Mutants of a nanobody against an ABM domain-containing protein

The target is an ABM domain-containing protein from Pseudomonadaceae.

Target sequence: MQYAEEIHTAIRFAFDPERRQALLEGLAPRLAACLASHQGLLESSLEVGTDGDWLVQRSRWRSPQAAHQALGDGSCGAQLLGEAIWRYGARSVWFE

Starting nanobody, numbered sequentially from its first residue: DVQLVESGGGVVQPGGSLRLSCVASGYTFSTYVMGWYRQAPGKEREKVAHIDPRGDTNYADSAKGRFTISRDESKNTVYLQMNSLRPEDTAAYYCRAENRVFNYDYWGQGTLVTVSS

In silico complex, binder last:
């Protein structure tokens, strides 16, 4: 039995505007599918920057352990955060 | 798991330069705060510099103006460029990777820097 409180994660992707389509059409659907495959995800949304050079994936998790399962080392989320840089060309990715 | 491997240490005369490298394994390297620490014989380990995922840097007073930390996301590598080296810079230099969201804290094995005539 777990007593951890719900937590929120916010992952910001920063990129040059010419990379926007690749991130929105390539990365974002894969990330959404990865997160949704985890039972501990309670809510998630993608905020798209009006300037065309950032995205934020905001998620609410049942517990810190649930967030770790989806986003920690070895997870599909961690792989996709790396791919944001090397496959989709983002300049940086961080937890806000 | 993140593994950190430092390189670039060696013996150099006062006034010389060295560039330390730390190669990290793992897809989540980009989200870590990366840092360099050092420990001289008989002293406690101290921070030299750190750089966060956005590229924001922070330096210890002893390093300001002489050392530059940088990161290359495409190579999963963090660097410490050390210029104008002094005998008091002699130490083992350690790479550190931190992720405060998941409380990850990783250290490399260290690379030795000796500054002497």
């Amino acid at each position: 039995m777990q007593y951890a409180e719900e937590i929120h994660t916010a992952i910001r992707f920063a990129f040059d505007p010419e990379r926007r389509q690749a991130l929105l059409e390539g990365l974002a659907p894969r990330l959404a599918a990865c997160l949704a495959s985890h039972q501990g995800l309670l809510e998630s949304s993608l905020e798209v920057g009006t300037d065309g050079d950032w995205l934020v994936q905001r998620s609410r998790w049942r517990s810190p352990q649930a967030a770790h399962q989806a986003l920690g080392d070895g997870s599909c989320g961690a792989q996709l955060l790396g791919e944001a840089i090397w496959r989709y060309g983002a300049r940086s990715v961080w937890f806000e | 798991d993140v593994q950190l491997v430092e390189s670039g240490g060696g013996v150099v005369q006062p006034g010389g330069s060295l560039r330390l490298s730390c190669v990290a394994s793992g897809y989540t390297f980009s989200t870590y705060v990366m840092g360099w620490y050092r420990q001289a014989p008989g002293k406690e380990r101290e921070k030299v510099a750190h750089i966060d995922p956005r590229g924001d840097t922070n330096y210890a007073d002893s390093a300001k103006g002489r050392f530059t930390i940088s990161r290359d996301e495409s190579k999963n590598t963090v660097y410490l460029q050390m210029n104008s080296l002094r005998p008091e810079d002699t130490a083992a230099y350690y790479c550190r990777a931190e992720n405060r969201v998941f409380n990850y804290d990783y250290w490399g094995q260290g690379t030795l820097v000796t500054v002497s005539s």

Every structure here was modelled, and whether a replacement raised, lowered or preserved binding was likewise judged by computation, not by measurement.

1. The first mutant carried N99→Q. N99 sat in CDR3 of the nanobody, close to the target's strand residue F95 but with only marginal contact. Once Q99 was introduced, the interaction between binder and target was predicted to strengthen, so this mutant became the template. Q99 now lay against F95, while the hydrogen bond from the binder's Y106 to the target's D73 disappeared from the model. The likely reason for the gain is size: glutamine is one carbon longer than asparagine and could cover more of F95.

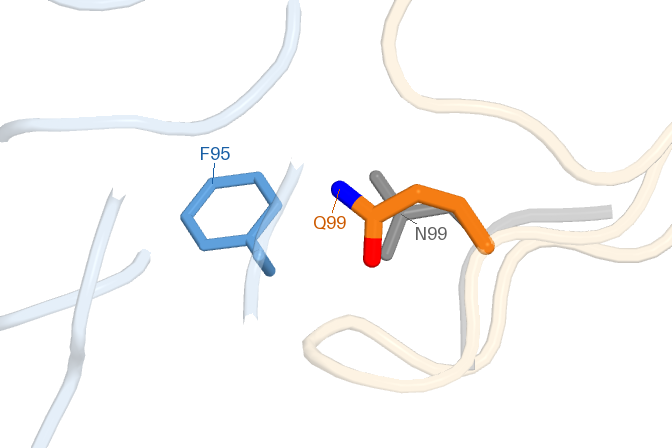
N99→Q in close-up, with the old side chain in gray, the new one in orange and the target's F95 in blue. In every panel, a dashed line is a polar contact in that particular model; the text counts only contacts that most of the models share.

2. The next mutant added M34→V. M34 belonged to CDR1 but had no steady contact with the target. What this replacement did to binding was, by prediction, strengthen it, and V34 joined Q99 in the template. V34 did not touch the target either, so the contacts do not explain the gain. Any effect was probably indirect, through the binder's own packing.

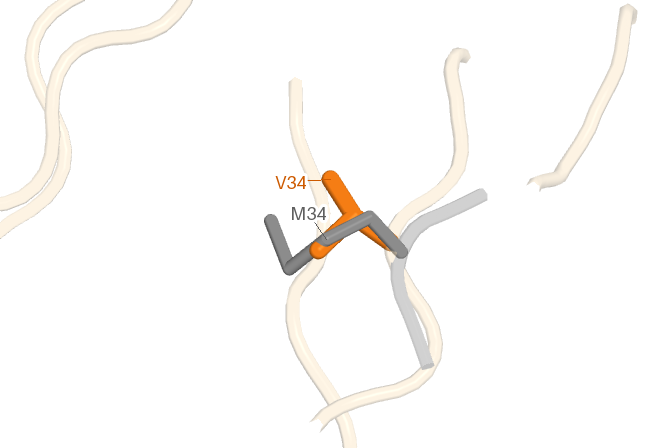
M34→V in close-up, with no target residue close enough to be drawn.

3. Y104→F came next, in CDR3. Y104 packed on the target's H68 and D73, and its side chain also hydrogen-bonded to H68 and to the backbone of D73. The predicted change in binding for Y104→F was a large decrease, and the template stayed as it was. F104 still packed on H68, but both hydrogen bonds were gone, as was the contact between the binder's Y27 and the target's G74. Phenylalanine is tyrosine without its hydroxyl, so the lost polar contacts probably account for much of the drop.

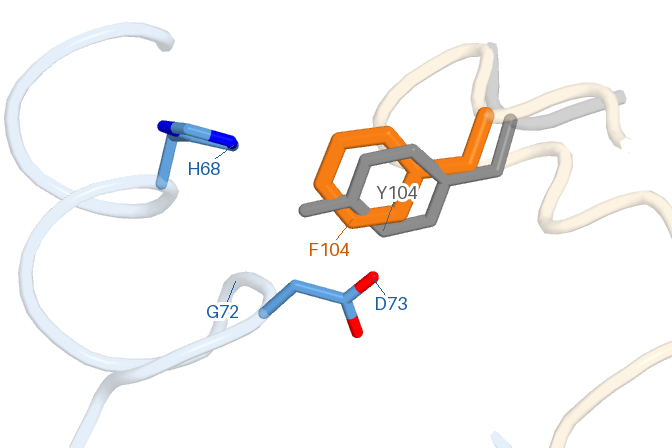
Y104→F in close-up, with the target's H68, G72 and D73.

4. The fourth mutant carried T31→I. In the template, T31 of CDR1 rested on three neighbors in one target strand, V93, W94 and F95. Once I31 was introduced, the interaction was predicted to weaken greatly, and the replacement was dropped. I31 kept V93 and F95 but lost W94, and the binder's framework residue E73 no longer packed on the target's I85. Isoleucine is bulkier than threonine and lacks its hydroxyl, so it may simply have fitted this spot less well.

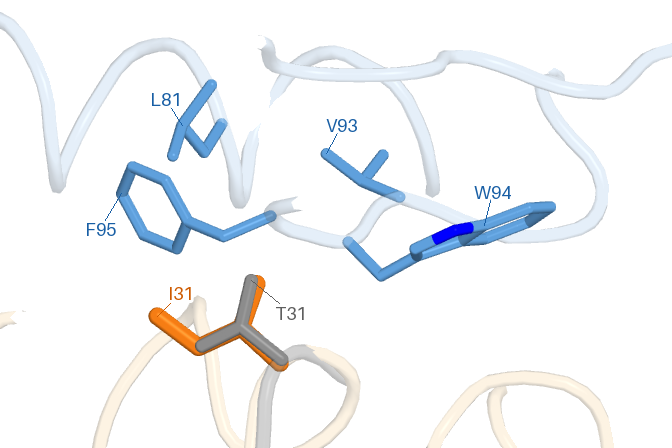
T31→I in close-up, with the target's L81, V93, W94 and F95.

5. R54→A changed a CDR2 residue whose side chain lay against the target's W94. What this replacement did to binding was, by prediction, weaken it greatly, and R54 was kept. A54 still touched W94, but with a side chain of a single carbon. The long, positively charged arginine probably offered the tryptophan a much better partner.

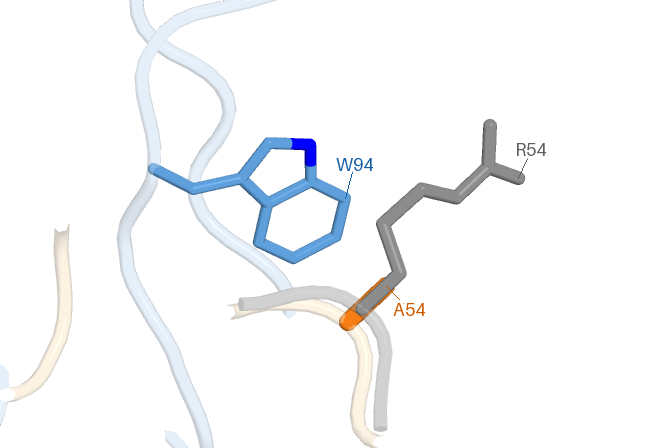
R54→A in close-up, with the target's W94.

6. F102→Y altered the CDR3 residue with the most target contacts: F102 packed on A67, H68 and L71 of a helix, on G72 in the loop after it, and on F95. The predicted change in binding was a large decrease, so the template again stood. Y102 could not be placed with confidence, so its contacts cannot be read. The added hydroxyl may have been unwelcome where the target offers mostly nonpolar surface.

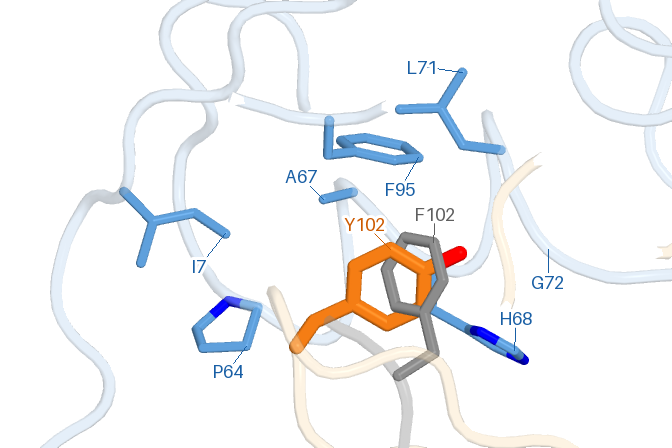
F102→Y in close-up, with the target's I7, P64, A67, H68, L71, G72 and F95.

7. This mutant combined Y32→D in CDR1 with P53→V in CDR2. Y32 hydrogen-bonded to the target's D73, and P53 packed on W94. Once both replacements were introduced, the interaction was predicted to weaken greatly, and neither was kept. Neither new side chain had a reliable position. Placing an aspartate near D73 would bring two negative charges together, a plausible cause of trouble, but the pair does not show how much P53→V contributed.

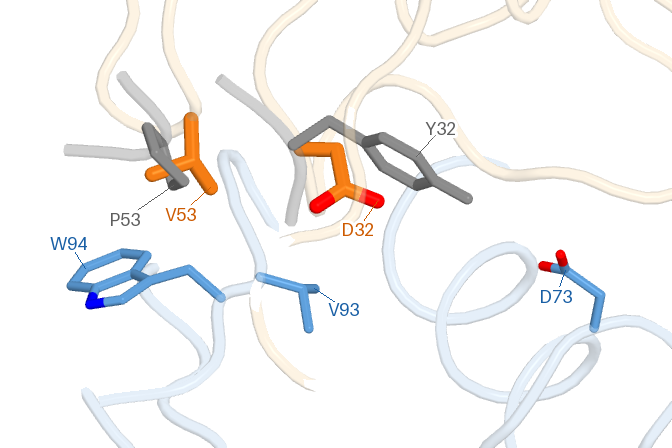
P53→V and Y32→D in close-up, with the target's D73, V93 and W94.

8. F102→D returned to the CDR3 phenylalanine, which still packed on the target's A67, H68, L71, G72 and F95 in the template. What this replacement did to binding was, by prediction, weaken it greatly, and F102 stayed. The model gave D102 no dependable placement. A small, charged side chain is a poor substitute for an aromatic ring on largely nonpolar surface, which probably explains the result.

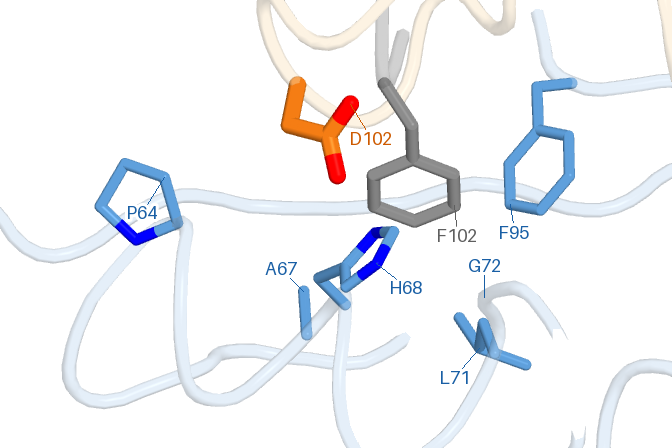
F102→D in close-up, with the target's P64, A67, H68, L71, G72 and F95.

9. T28→K and T31→D were made together in CDR1. T28 packed on the target's helix residues L81, G82 and W86, and T31 on V93, W94 and F95. The predicted change in binding for the pair was a large decrease, and the template was unchanged. K28 kept only G82. The side chain of D31 hydrogen-bonded to the backbone of F95 and packed on that residue, but V93 and W94 were lost, and Q99 came away from F95. Putting charges beside nonpolar residues is the likely problem, though the two replacements cannot be separated.

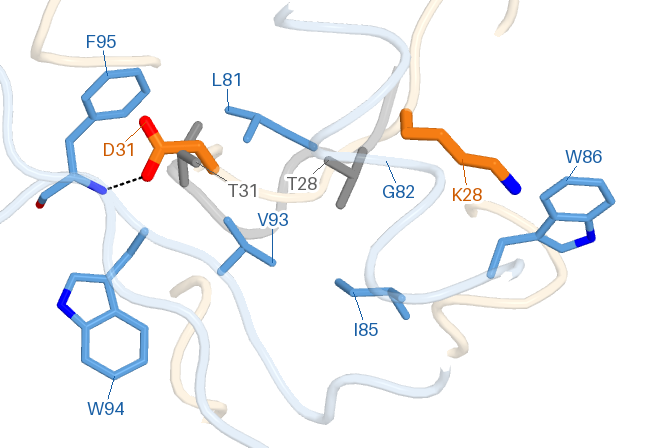
T31→D and T28→K in close-up, with the target's L81, G82, I85, W86, V93, W94 and F95.

10. Another pair joined T28→N in CDR1 to F102→Q in CDR3. T28 touched the target's L81, G82 and W86, while F102 covered A67, H68, L71, G72 and F95. Once the pair was introduced, the interaction was predicted to weaken greatly, and both replacements were discarded. Neither N28 nor Q102 settled into a trustworthy position. Glutamine's polar side chain cannot replace the phenylalanine ring, a likely part of the loss, but T28→N was not tested alone.

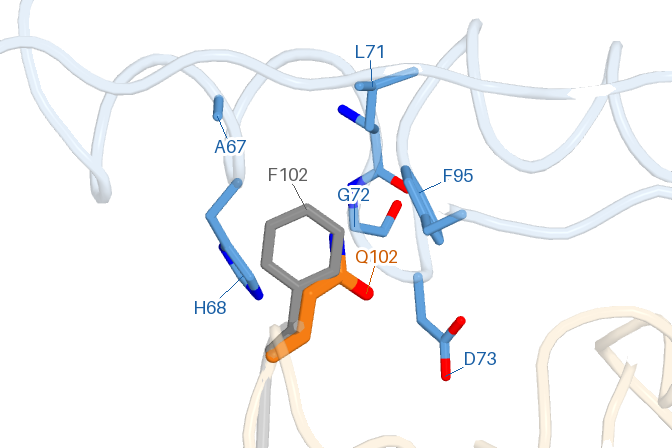
F102→Q in close-up, laid onto the earlier design's pose, with the target's A67, H68, L71, G72, D73 and F95.

11. S30→V in CDR1 was paired with Y104→N in CDR3. The side chain of S30 hydrogen-bonded to the backbone of the target's V93; Y104 packed on H68 and D73 and hydrogen-bonded to H68 and to the backbone of D73. What the pair did to binding was, by prediction, strengthen it, and both replacements entered the template beside Q99 and V34. V30 packed on L81, G82 and I85, whereas N104 came only marginally near D73, and Q99 lost its contact with F95. Valine's nonpolar side chain suits L81 and I85, which may have outweighed the lost hydrogen bonds, but the gain belongs to the pair.

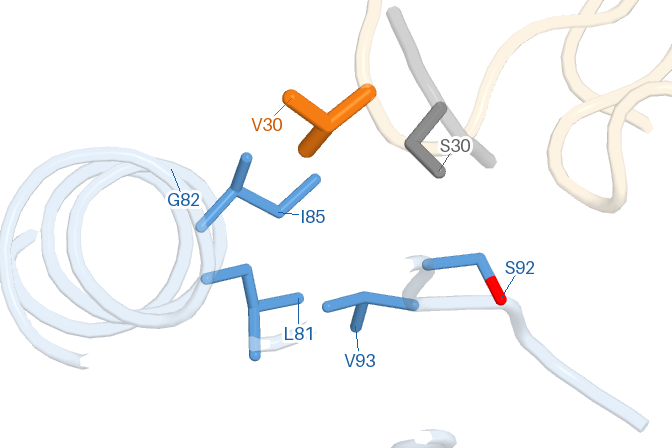
S30→V in close-up, with the target's L81, G82, I85, S92 and V93.

12. T31→I was tried again, now with V34→M, which restored the starting residue at 34. T31 packed on the target's V93 and F95; V34 touched nothing on the target. The predicted change in binding was a large decrease, and the template kept T31 and V34. I31 packed on L81 as well as V93 and F95, and Q99 and F102 both gained contact with F95. M34 still had no steady target contact. More contacts did not mean better predicted binding here, and the model does not show why.

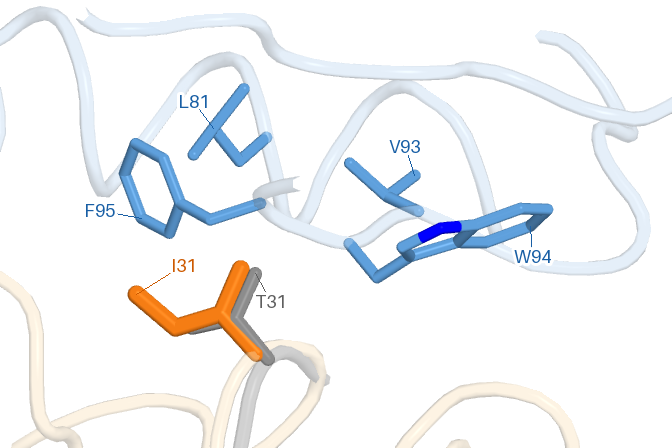
T31→I in close-up, with the target's L81, V93, W94 and F95.

13. R54→Y revisited the CDR2 arginine that packed on the target's W94. Once Y54 was introduced, the interaction was predicted to weaken, plainly but not drastically, and R54 remained. Y54 also packed on W94, so the listed contact was unchanged. Tyrosine supplies bulk but not arginine's positive charge, which may be what was missed.

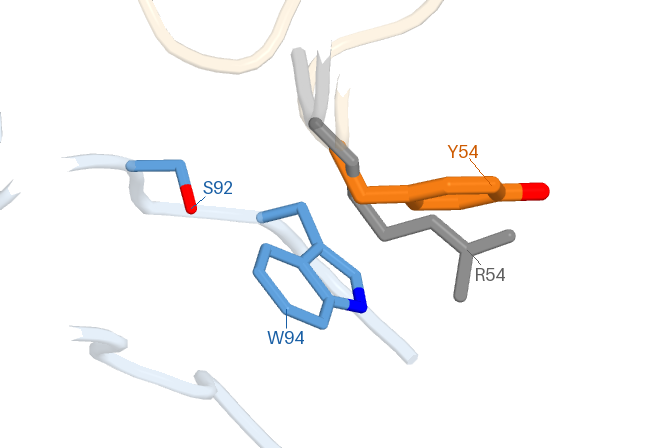
R54→Y in close-up, with the target's S92 and W94.

14. Y106→P changed a CDR3 tyrosine that hydrogen-bonded to the target's D73. What this replacement did to binding was, by prediction, weaken it greatly, and Y106 was retained. P106 had no steady target contact. Y32 also lost its hydrogen bond to D73 and F102 its contact with G72, although the backbone of Y27 gained a hydrogen bond to D73. Proline's side chain cannot hydrogen-bond, so it could not do the tyrosine's job.

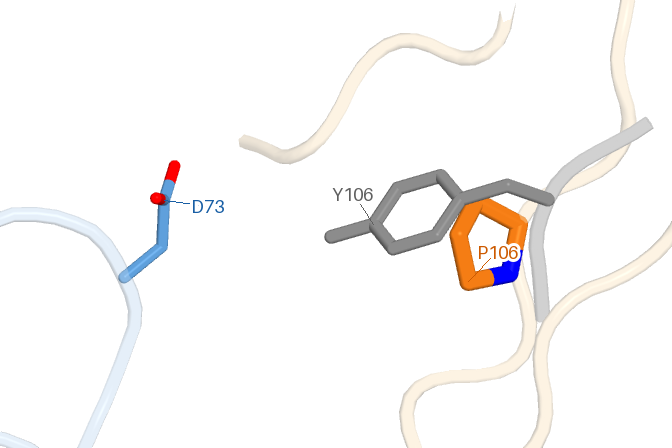
Y106→P in close-up, with the target's D73.

15. Y32→H in CDR1 was combined with F102→Y in CDR3. Y32 hydrogen-bonded to the target's D73, and F102 packed on A67, H68, L71 and G72. The predicted change in binding for the pair was a large decrease, and neither was adopted. H32 made no steady target contact. Y102 lost A67, though its side chain hydrogen-bonded to the backbone of L71; Q99 packed on F95 and Y106 on D73. The loss of the bond from Y32 probably mattered, but the pair leaves its share open.

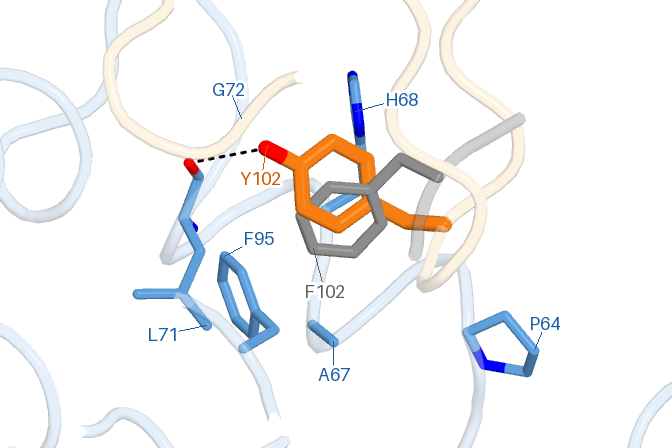
F102→Y in close-up, with the target's P64, A67, H68, L71, G72 and F95.

16. F102→Y was then made alone in the same template, where F102 packed on the target's A67, H68, L71 and G72. Once Y102 was introduced, the interaction was predicted to weaken greatly, and F102 was kept. Y102 held A67, H68 and L71 and exchanged G72 for F95. With so much contact preserved, the cost may lie in the extra polar hydroxyl, though the contacts alone do not prove it.

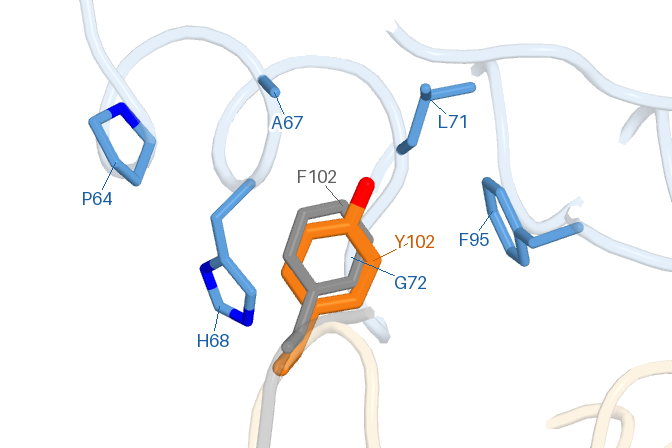
F102→Y in close-up, with the target's P64, A67, H68, L71, G72 and F95.

The best design overall was therefore the mutant from paragraph 11, carrying N99→Q, M34→V, S30→V and Y104→N. It was predicted to bind far better than the starting nanobody, and its interface was modelled with confidence.

Final nanobody: DVQLVESGGGVVQPGGSLRLSCVASGYTFVTYVVGWYRQAPGKEREKVAHIDPRGDTNYADSAKGRFTISRDESKNTVYLQMNSLRPEDTAAYYCRAEQRVFNNDYWGQGTLVTVSS

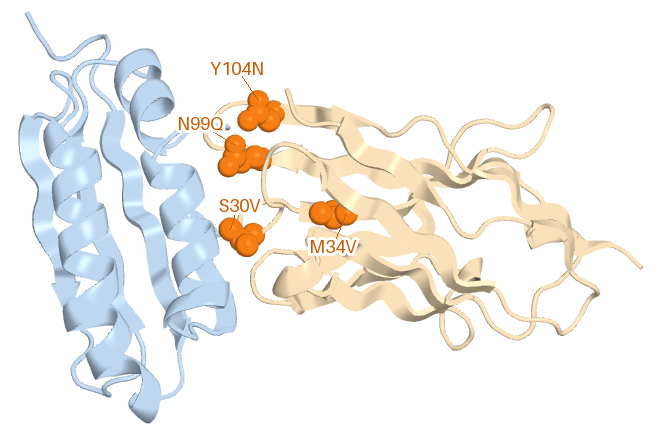
The whole final complex, with the target in pale blue, the binder in pale orange and the side chains that differ from the start as orange spheres.

What this target wants from a binder, as far as the predictions go, is first an aromatic, nonpolar side chain at binder position 102, set against the target's A67, H68, L71 and G72. Phenylalanine was favored; tyrosine and aspartate each cost a great deal alone, and glutamine fared badly in a pair. Around the target's acidic D73, the predictions favor tyrosines at 32 and 106 that can hydrogen-bond to it. Proline at 106 was clearly disfavored, while the evidence against aspartate or histidine at 32 comes only from pairs.

Against the target's W94, arginine at 54 was preferred to alanine and, less strongly, to tyrosine. Near V93 and F95, threonine at 31 was favored over isoleucine; aspartate there failed alongside a second change. Valine at 30 suits the target's L81 and I85, but its gain arrived with asparagine at 104, so credit is shared. At 104, phenylalanine was a poor choice while S30 was present. Glutamine at 99 and valine at 34 each helped when introduced, the latter without touching the target. What to avoid, on these predictions, is polar or charged groups in place of F102, an acid facing D73, and the assumption that more contacts always mean tighter binding.